The target is bifunctional protein FolD from the Terrabacteria group.

Target sequence: MAQLLKGAAVATSLCEDLLPRINKLVQAHITPTLAVIRVGEDAGALSYERAAQKRADKLGCKLKVYAFDEDVSQQQLITQITKINEDSSIHGCLLFRPLPKTLDERLICNTLLPQKDVDGITQGSLYGVFAGQKVGFAPCTAQACMAMLDYYGIDICGKHVCVIGRSLVIGRPVSMLAQHRNATVTMCHSKTKDLTKHLQAADIIIAALGHARFVTSNMVLEHQTLIDVGINWDASAQKLVGDVDFEHVEPKVCAITPVPGGIGSITTTILMQHVVEAAEIQQVLKA

Starting binder, a 92-residue minibinder: MSYEELKEKAREKVKNVIGRDVDDLLEIIEDIAAIGGSAFSSGDDELFQFMIAILEVLAEETDNDEVKEKAEELVDIFEKEYYQARKISRYA

Predicted structure:
Amino acid sequence: MAQLLKGAAVATSLCEDLLPRINKLVQAHITPTLAVIRVGEDAGALSYERAAQKRADKLGCKLKVYAFDEDVSQQQLITQITKINEDSSIHGCLLFRPLPKTLDERLICNTLLPQKDVDGITQGSLYGVFAGQKVGFAPCTAQACMAMLDYYGIDICGKHVCVIGRSLVIGRPVSMLAQHRNATVTMCHSKTKDLTKHLQAADIIIAALGHARFVTSNMVLEHQTLIDVGINWDASAQKLVGDVDFEHVEPKVCAITPVPGGIGSITTTILMQHVVEAAEIQQVLKA
Amino acid sequence: MSYEELKEKAREKVKNVIGRDVDDLLEIIEDIAAIGGSAFSSGDDELFQFMIAILEVLAEETDNDEVKEKAEELVDIFEKEYYQARKISRYA
Repeated sequence: MAQLLKGAAVATSLCEDLLPRINKLVQAHITPTLAVIRVGEDAGALSYERAAQKRADKLGCKLKVYAFDEDVSQQQLITQITKINEDSSIHGCLLFRPLPKTLDERLICNTLLPQKDVDGITQGSLYGVFAGQKVGFAPCTAQACMAMLDYYGIDICGKHVCVIGRSLVIGRPVSMLAQHRNATVTMCHSKTKDLTKHLQAADIIIAALGHARFVTSNMVLEHQTLIDVGINWDASAQKLVGDVDFEHVEPKVCAITPVPGGIGSITTTILMQHVVEAAEIQQVLKA
Repeated sequence: MSYEELKEKAREKVKNVIGRDVDDLLEIIEDIAAIGGSAFSSGDDELFQFMIAILEVLAEETDNDEVKEKAEELVDIFEKEYYQARKISRYA
């Protein structure tokens, strides 16, 4: 029976650590403030925006929502992002993607300054993650993986971490975050030959490929820790499931994240943590 | 329909069921979660949001701790994890 690596406990602990930092900023007349840019009315984005608002309210932070119709021009978005960049009362910005196909998403995203890029979507933030430098912020999902390991006291220094998936949103950034913590990292993907061999060599497996129940019990060993980043709708079971076959893997391994209730439950708190960090950095640079 | 308008409709629906026993309410909550997940998968955005609104109102209105905890847990899942599922699917 594996130890369950539950995201709610991690989020609660992070909030407890953030509260005194936020109080210190508020005493200095700084309210950590997140700008949210949303184009259209996608229900998933609207729901996540509500979760972010609830998290901000609990922490005493502020959200400013900039909502645009689907027919918004590229120049309107660039102008709004430029205003956000210049507004010292706004410390971070979350831009919901995808943007309408008629827009140059890459150009628009990279208008945002790395120091306000709290979800790590800009070239500057991704360079910072790659190089191990404090430029921008890591994508929240990748950072949430590290927060999970930290909370449960799982030290990866000198250990083998196998990452399945190589997206810019999860697999690549989490691989770099792990190797900056002195892990030996193997990055696997759909073209990897003999995937099971690589998985079984690892101490920690991070599954970030978006394929329901892809990692099965015969691919893993009893000593291993599984961080399941995948979140997939399983129509036959009528529920969310991860990339790991939890029912059969959980009884076998040492520790595992559930889906739902694992990594995905932490990300709004990581988002606000990045906003607080941005506000702290801005305050120091002005001093 | 705005989320606040959906919550108002949800209050009407919840009044019809809030008096049922705990086992019935827990079964209703599971049914709502299944409908909500299916609505999200099929792109029925308004139904998806309506199911969240019903869960949220149930959590607010119930006097039973087990029902409240279950409904709150599902609201949290729907608000945080379904968006991420789509994001992962698109960018993975």

All structures and outcomes here are computed predictions, and none has been measured in an experiment.

With the starting binder as the template, what comes of changing its isoleucine 88 to phenylalanine and alanine 92 to leucine?

Result: The modelled interface improves, and this candidate becomes the template. Phe88, in helix 4, keeps isoleucine's contacts with target Ile170 and Ile231 and adds Thr141. In the terminal loop, Ala92 only grazed the target, whereas Leu92 rests against its Ile170 and Leu209. Larger hydrophobic side chains probably cover this greasy patch better, though neither substitution can be credited alone.

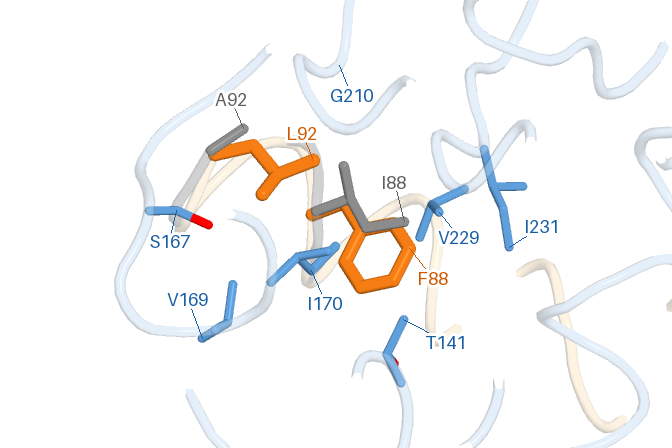
Isoleucine 88 to phenylalanine and alanine 92 to leucine near target Thr141, Ile170 and Ile231, with old side chains gray, new ones orange and target residues blue. Here and below, any dashes link polar atoms that lie close in one sampled model; the text follows the consensus of the predictions, so the two can differ.

How does the binder fare with phenylalanine 40 to proline and glutamate 81 to arginine?

Result: By the model, it is far less likely to bind. In the template, Phe40 touches target Gly44, and Glu81 hydrogen-bonds to the backbone of target Gly261. The candidate cannot be placed reliably, so its contacts are unknown. Proline may distort helix 2, and arginine's length and opposite charge may not suit the Glu81 site.

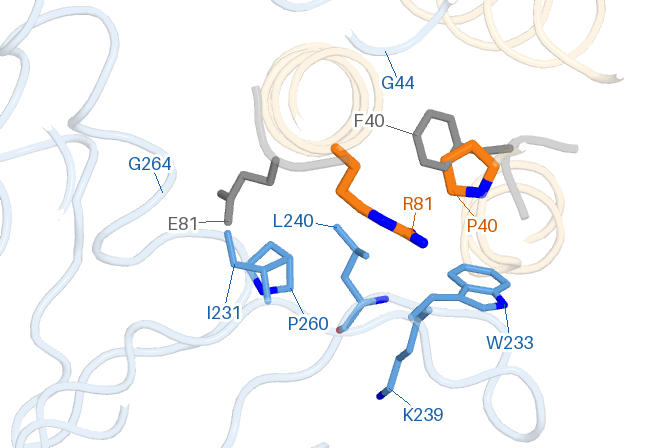
Phenylalanine 40 to proline and glutamate 81 to arginine, overlaid on the earlier pose near target Gly44, Pro260 and Gly264.

What is the effect of serine 41 to phenylalanine with lysine 80 to isoleucine?

Result: This candidate scores above the template and replaces it. Phe41, in helix 2, gives up serine's hydrogen bond to target Trp233 but lies against both Trp233 and Leu240. Ile80 loses lysine's bond to the target Ser265 backbone, keeps Ala51 and Thr268, and adds Tyr48. It also removes a positive charge near target Arg55. Added hydrophobic contact and reduced repulsion may both contribute.

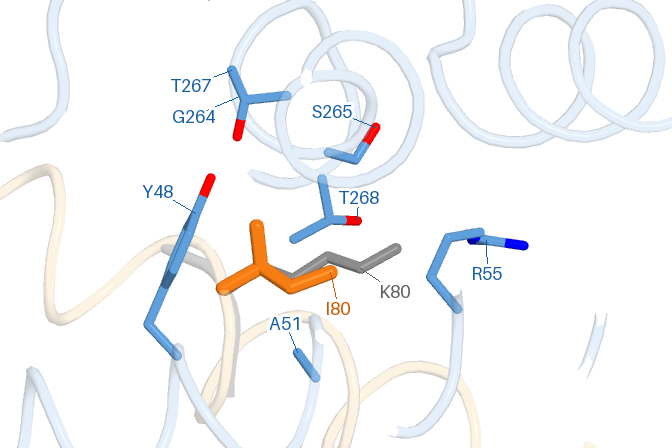
Lysine 80 to isoleucine among target Tyr48, Ala51, Arg55 and Thr268.

What happens with aspartate 76 to glutamate and tyrosine 82 to phenylalanine, both in helix 4?

Result: The candidate scores level with the template, which stays. Asp76 had no lasting partner, and the longer Glu76 forms a salt bridge with target Arg55, without evident benefit. Phe82 meets target Trp233 and Leu240 as tyrosine did, suggesting that the hydroxyl is dispensable.

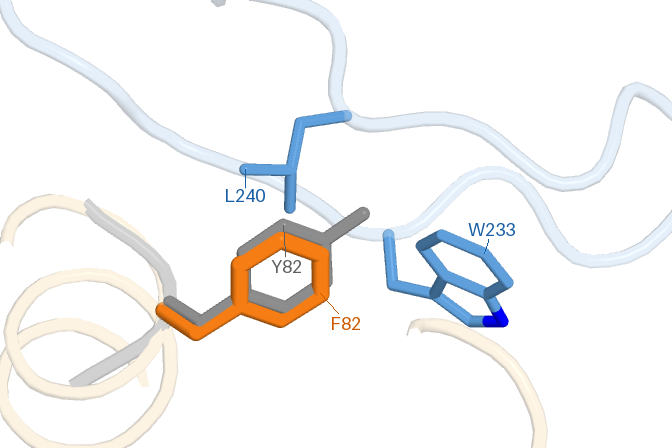
Tyrosine 82 to phenylalanine beside target Trp233 and Leu240.

How do serine 38 to asparagine and isoleucine 77 to threonine compare with the template?

Result: The modelled interface is about as good, and neither substitution is kept. Asn38 takes over serine's hydrogen bond to target Gln238, while the smaller, more polar Thr77 still touches target Pro260. Each new side chain appears to do the old one's job.

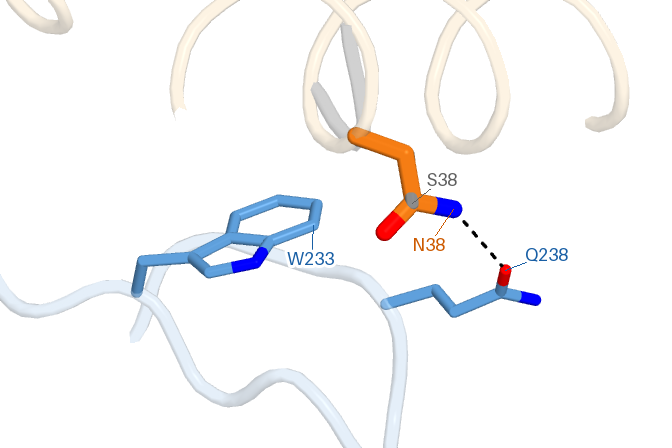
Serine 38 to asparagine near target Trp233 and Gln238.

What follows from glutamate 81 to glutamine with alanine 85 to methionine?

Result: The modelled interface deteriorates. Gln81 keeps the bond to the target Gly261 backbone and adds one to Ser265, but lacks the charge. Ala85 touched only target Ile231, while Met85 also reaches Asn232, Trp233 and Leu240. Meanwhile, the binder's helix 2 loses contact with target Gln238 and Leu240. Methionine may crowd it out, or glutamate's charge may matter.

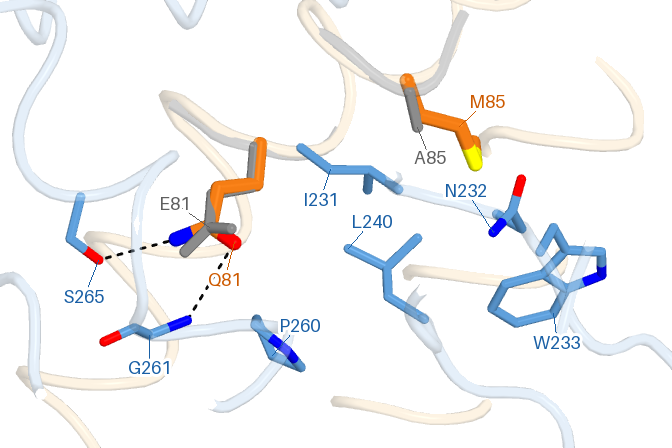
Glutamate 81 to glutamine and alanine 85 to methionine near target Ile231, Trp233, Gly261 and Ser265.

What does the model make of serine 42 to alanine and glutamine 84 to leucine?

Result: The candidate is about as likely to bind, by the model, so the template stands. Neither residue at binder position 42 holds a target contact. Leu84 gives up glutamine's hydrogen bonds to target Gly264 and Thr267, but still touches both, along with Tyr48, and adds Ile231. Hydrophobic contact may offset the lost bonds.

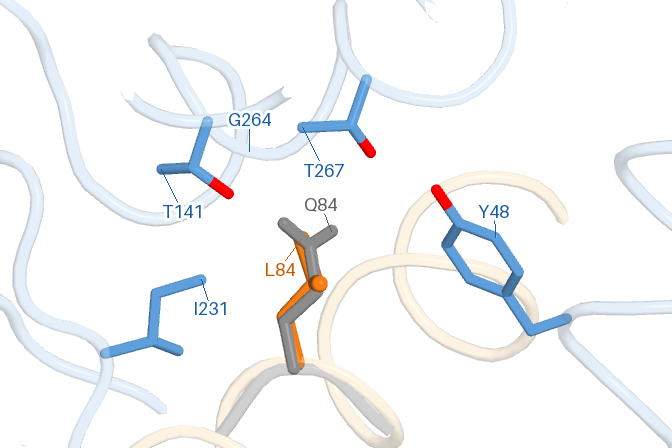
Glutamine 84 to leucine among target Tyr48, Ile231, Gly264 and Thr267.

Where do phenylalanine 41 to serine and leucine 92 to alanine leave the binder?

Result: It scores far below the template. Ser41 regains its bond to target Trp233 but misses Leu240, and helix 2 also loses target Gln238 and Gly44. Ala92 gives up target Ile170 and Leu209 and merely brushes Ser167. Since Phe88 and Ile80 remain, the drop points to the value of Phe41, Leu92 or both.

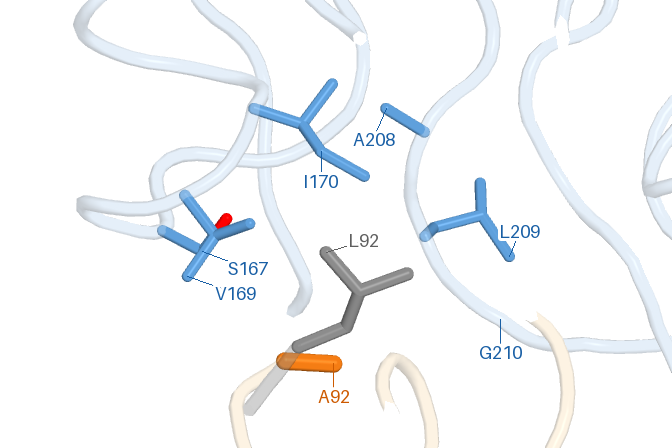
Leucine 92 to alanine near target Ser167, Ile170 and Leu209.

What if isoleucine 77 to threonine is paired with tyrosine 82 to phenylalanine?

Result: There is no clear change, and the template is retained. Thr77 preserves the contact with target Pro260, and Phe82 those with target Trp233 and Leu240. Both substitutions again seem tolerated, now in a different pairing.

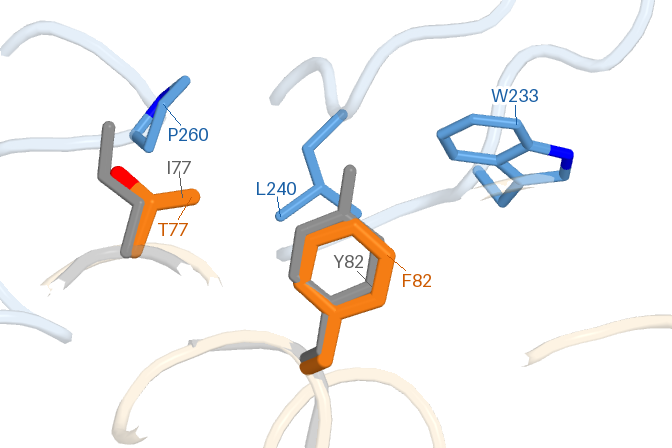
Isoleucine 77 to threonine and tyrosine 82 to phenylalanine with target Trp233, Leu240 and Pro260.

What do alanine 34 to valine and phenylalanine 48 to tyrosine do?

Result: The modelled interface holds steady, and the candidate is set aside. Val34 touches target Gln238 as alanine did. In the binder's helix 3, Tyr48 stays against target Ala43 and adds a hydrogen bond to Ser47. That bond may do little more than replace bonds to water.

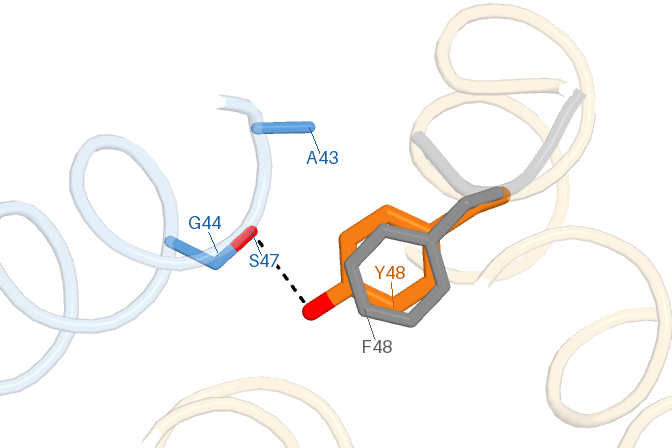
Phenylalanine 48 to tyrosine beside target Ala43, Gly44 and Ser47.

How does serine 38 to isoleucine with leucine 92 to methionine turn out?

Result: The candidate roughly ties with the template, which is kept. Ile38 replaces the hydrogen bond to target Gln238 with simple contact, so that bond seems optional. Met92 covers target Ile170 and Leu209 like leucine and adds Ala208. Either long hydrophobic side chain appears to suit this patch.

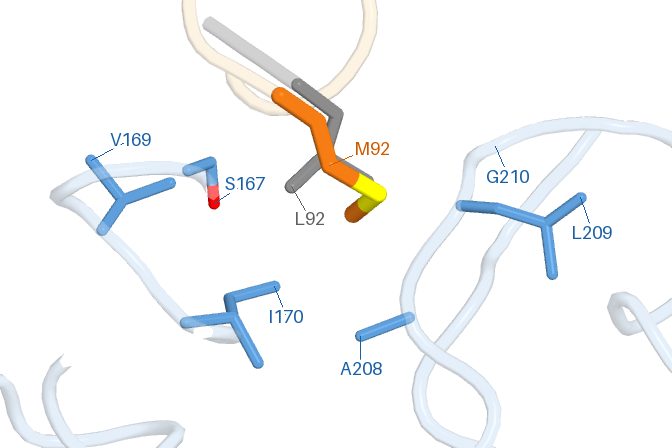
Leucine 92 to methionine near target Ile170, Ala208 and Leu209.

What comes of phenylalanine 48 to glutamine and glutamate 81 to leucine?

Result: By the model, this candidate is less likely to bind. Gln48 only skims target Ala43, where the ring sat. Leu81 touches target Ile231, Leu240 and Pro260, but cannot hydrogen-bond to the Gly261 backbone and loses Gly264 and Ser265. Losing either the ring or the polar anchor could explain the decline.

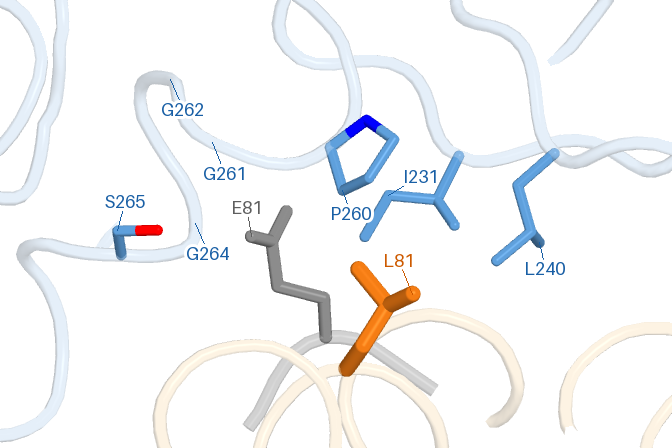
Glutamate 81 to leucine near target Ile231, Leu240, Pro260 and Gly261.

What is the outcome of serine 38 to asparagine with arginine 90 to lysine?

Result: The two designs score about the same, so the template carries on. Asn38 again maintains the bond to target Gln238. Lys90 sits against target Pro98, which arginine hardly reached, and keeps the positive charge, so the chemistry changes little.

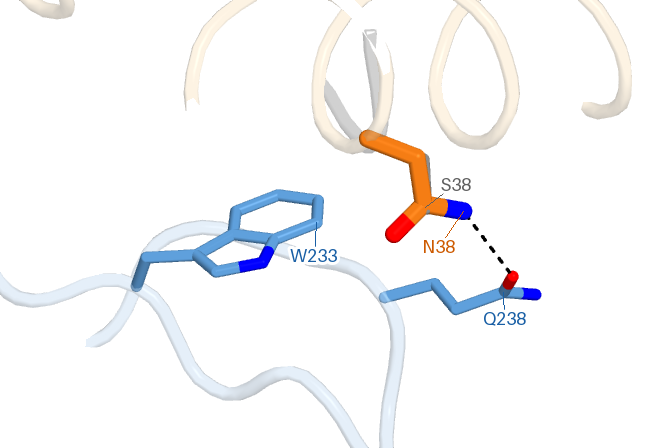
Serine 38 to asparagine alongside target Trp233 and Gln238.

How does helix 4 respond to tyrosine 83 to alanine and tyrosine 91 to asparagine?

Result: The candidate scores below the template. Tyr83 lay among target Gly44, Ala45, Tyr48 and Phe96 and bonded to the Arg97 backbone; alanine keeps only Gly44 and Tyr48. Tyr91 covered target Arg97, Pro98 and Val169 and bonded to Glu105; asparagine offers just a bond to Arg97. The small replacements probably leave too much surface uncovered, though their shares of the loss are unknown.

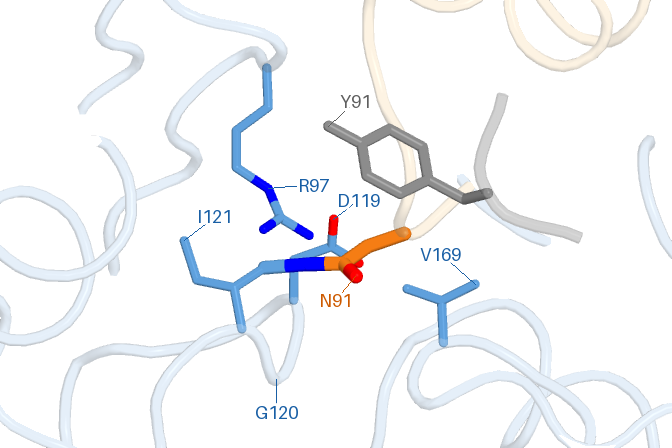
Tyrosine 91 to asparagine near target Arg97, Asp119 and Val169, with the old binder overlaid on the new pose.

What happens with glutamine 49 to lysine and alanine 85 to asparagine?

Result: The modelled interface worsens. Gln49, in helix 3, touched target Ala43 and hydrogen-bonded to Ser47 and Arg50. Lys49 keeps none of these, perhaps because Arg50 repels it. Asn85 adds a bond to the target Ile231 backbone, yet like methionine it may be too large here.

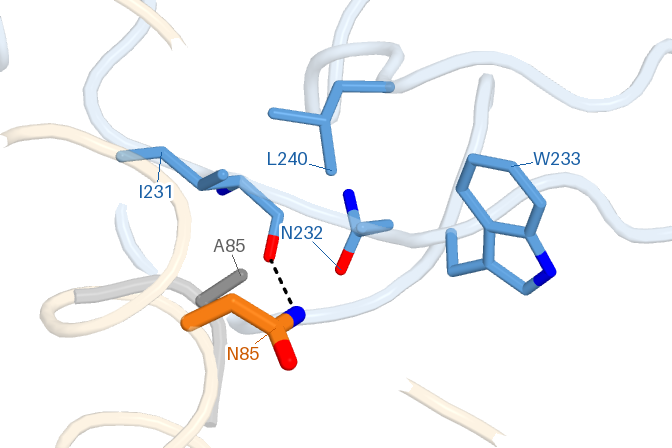
Alanine 85 to asparagine near target Ile231, Asn232 and Trp233.

The best design is the template carrying Phe41, Ile80, Phe88 and Leu92. It scores far above the starting binder, and its interface is predicted with confidence.

Final sequence: MSYEELKEKAREKVKNVIGRDVDDLLEIIEDIAAIGGSAFFSGDDELFQFMIAILEVLAEETDNDEVKEKAEELVDIFEIEYYQARKFSRYL

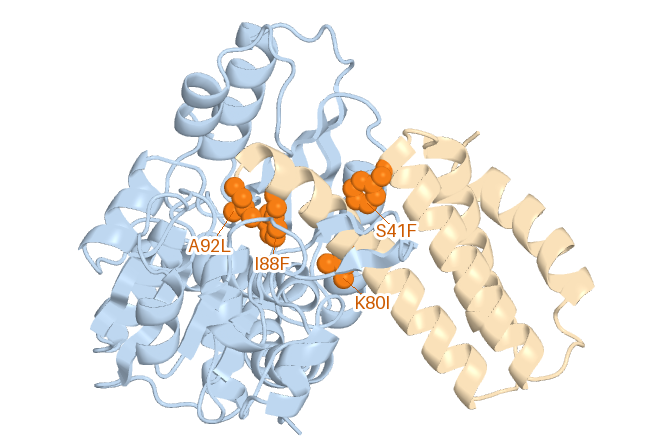
The whole final complex, with the target pale blue, the binder pale orange and side chains that differ from the start as orange spheres.

The predictions favor a binder whose helix 4 carries most of the interface, supported by hydrophobic side chains on helix 2 and the terminal loop. They favor phenylalanine at binder position 41 against target Trp233 and Leu240, isoleucine at 80 beside target Tyr48, phenylalanine at 88 against target Ile170 and Ile231, and leucine or methionine at 92 against target Ile170 and Leu209.

They also favor keeping the binder's Glu81 by the target Gly261 backbone, small Ala85, hydrogen-bonding Gln49, and aromatic rings at 40, 48, 83 and 91. Because substitutions came in pairs, each individual preference is an inference. Binder positions 34, 38, 42, 76, 77, 82, 84 and 90 tolerate the alternatives tried.

The changes to avoid, by the model, are shrinking the large hydrophobic residues, putting proline at 40, replacing Glu81, enlarging Ala85 and placing lysine at 49 near target Arg50. An extra hydrogen bond or salt bridge is no guarantee of a better predicted interface.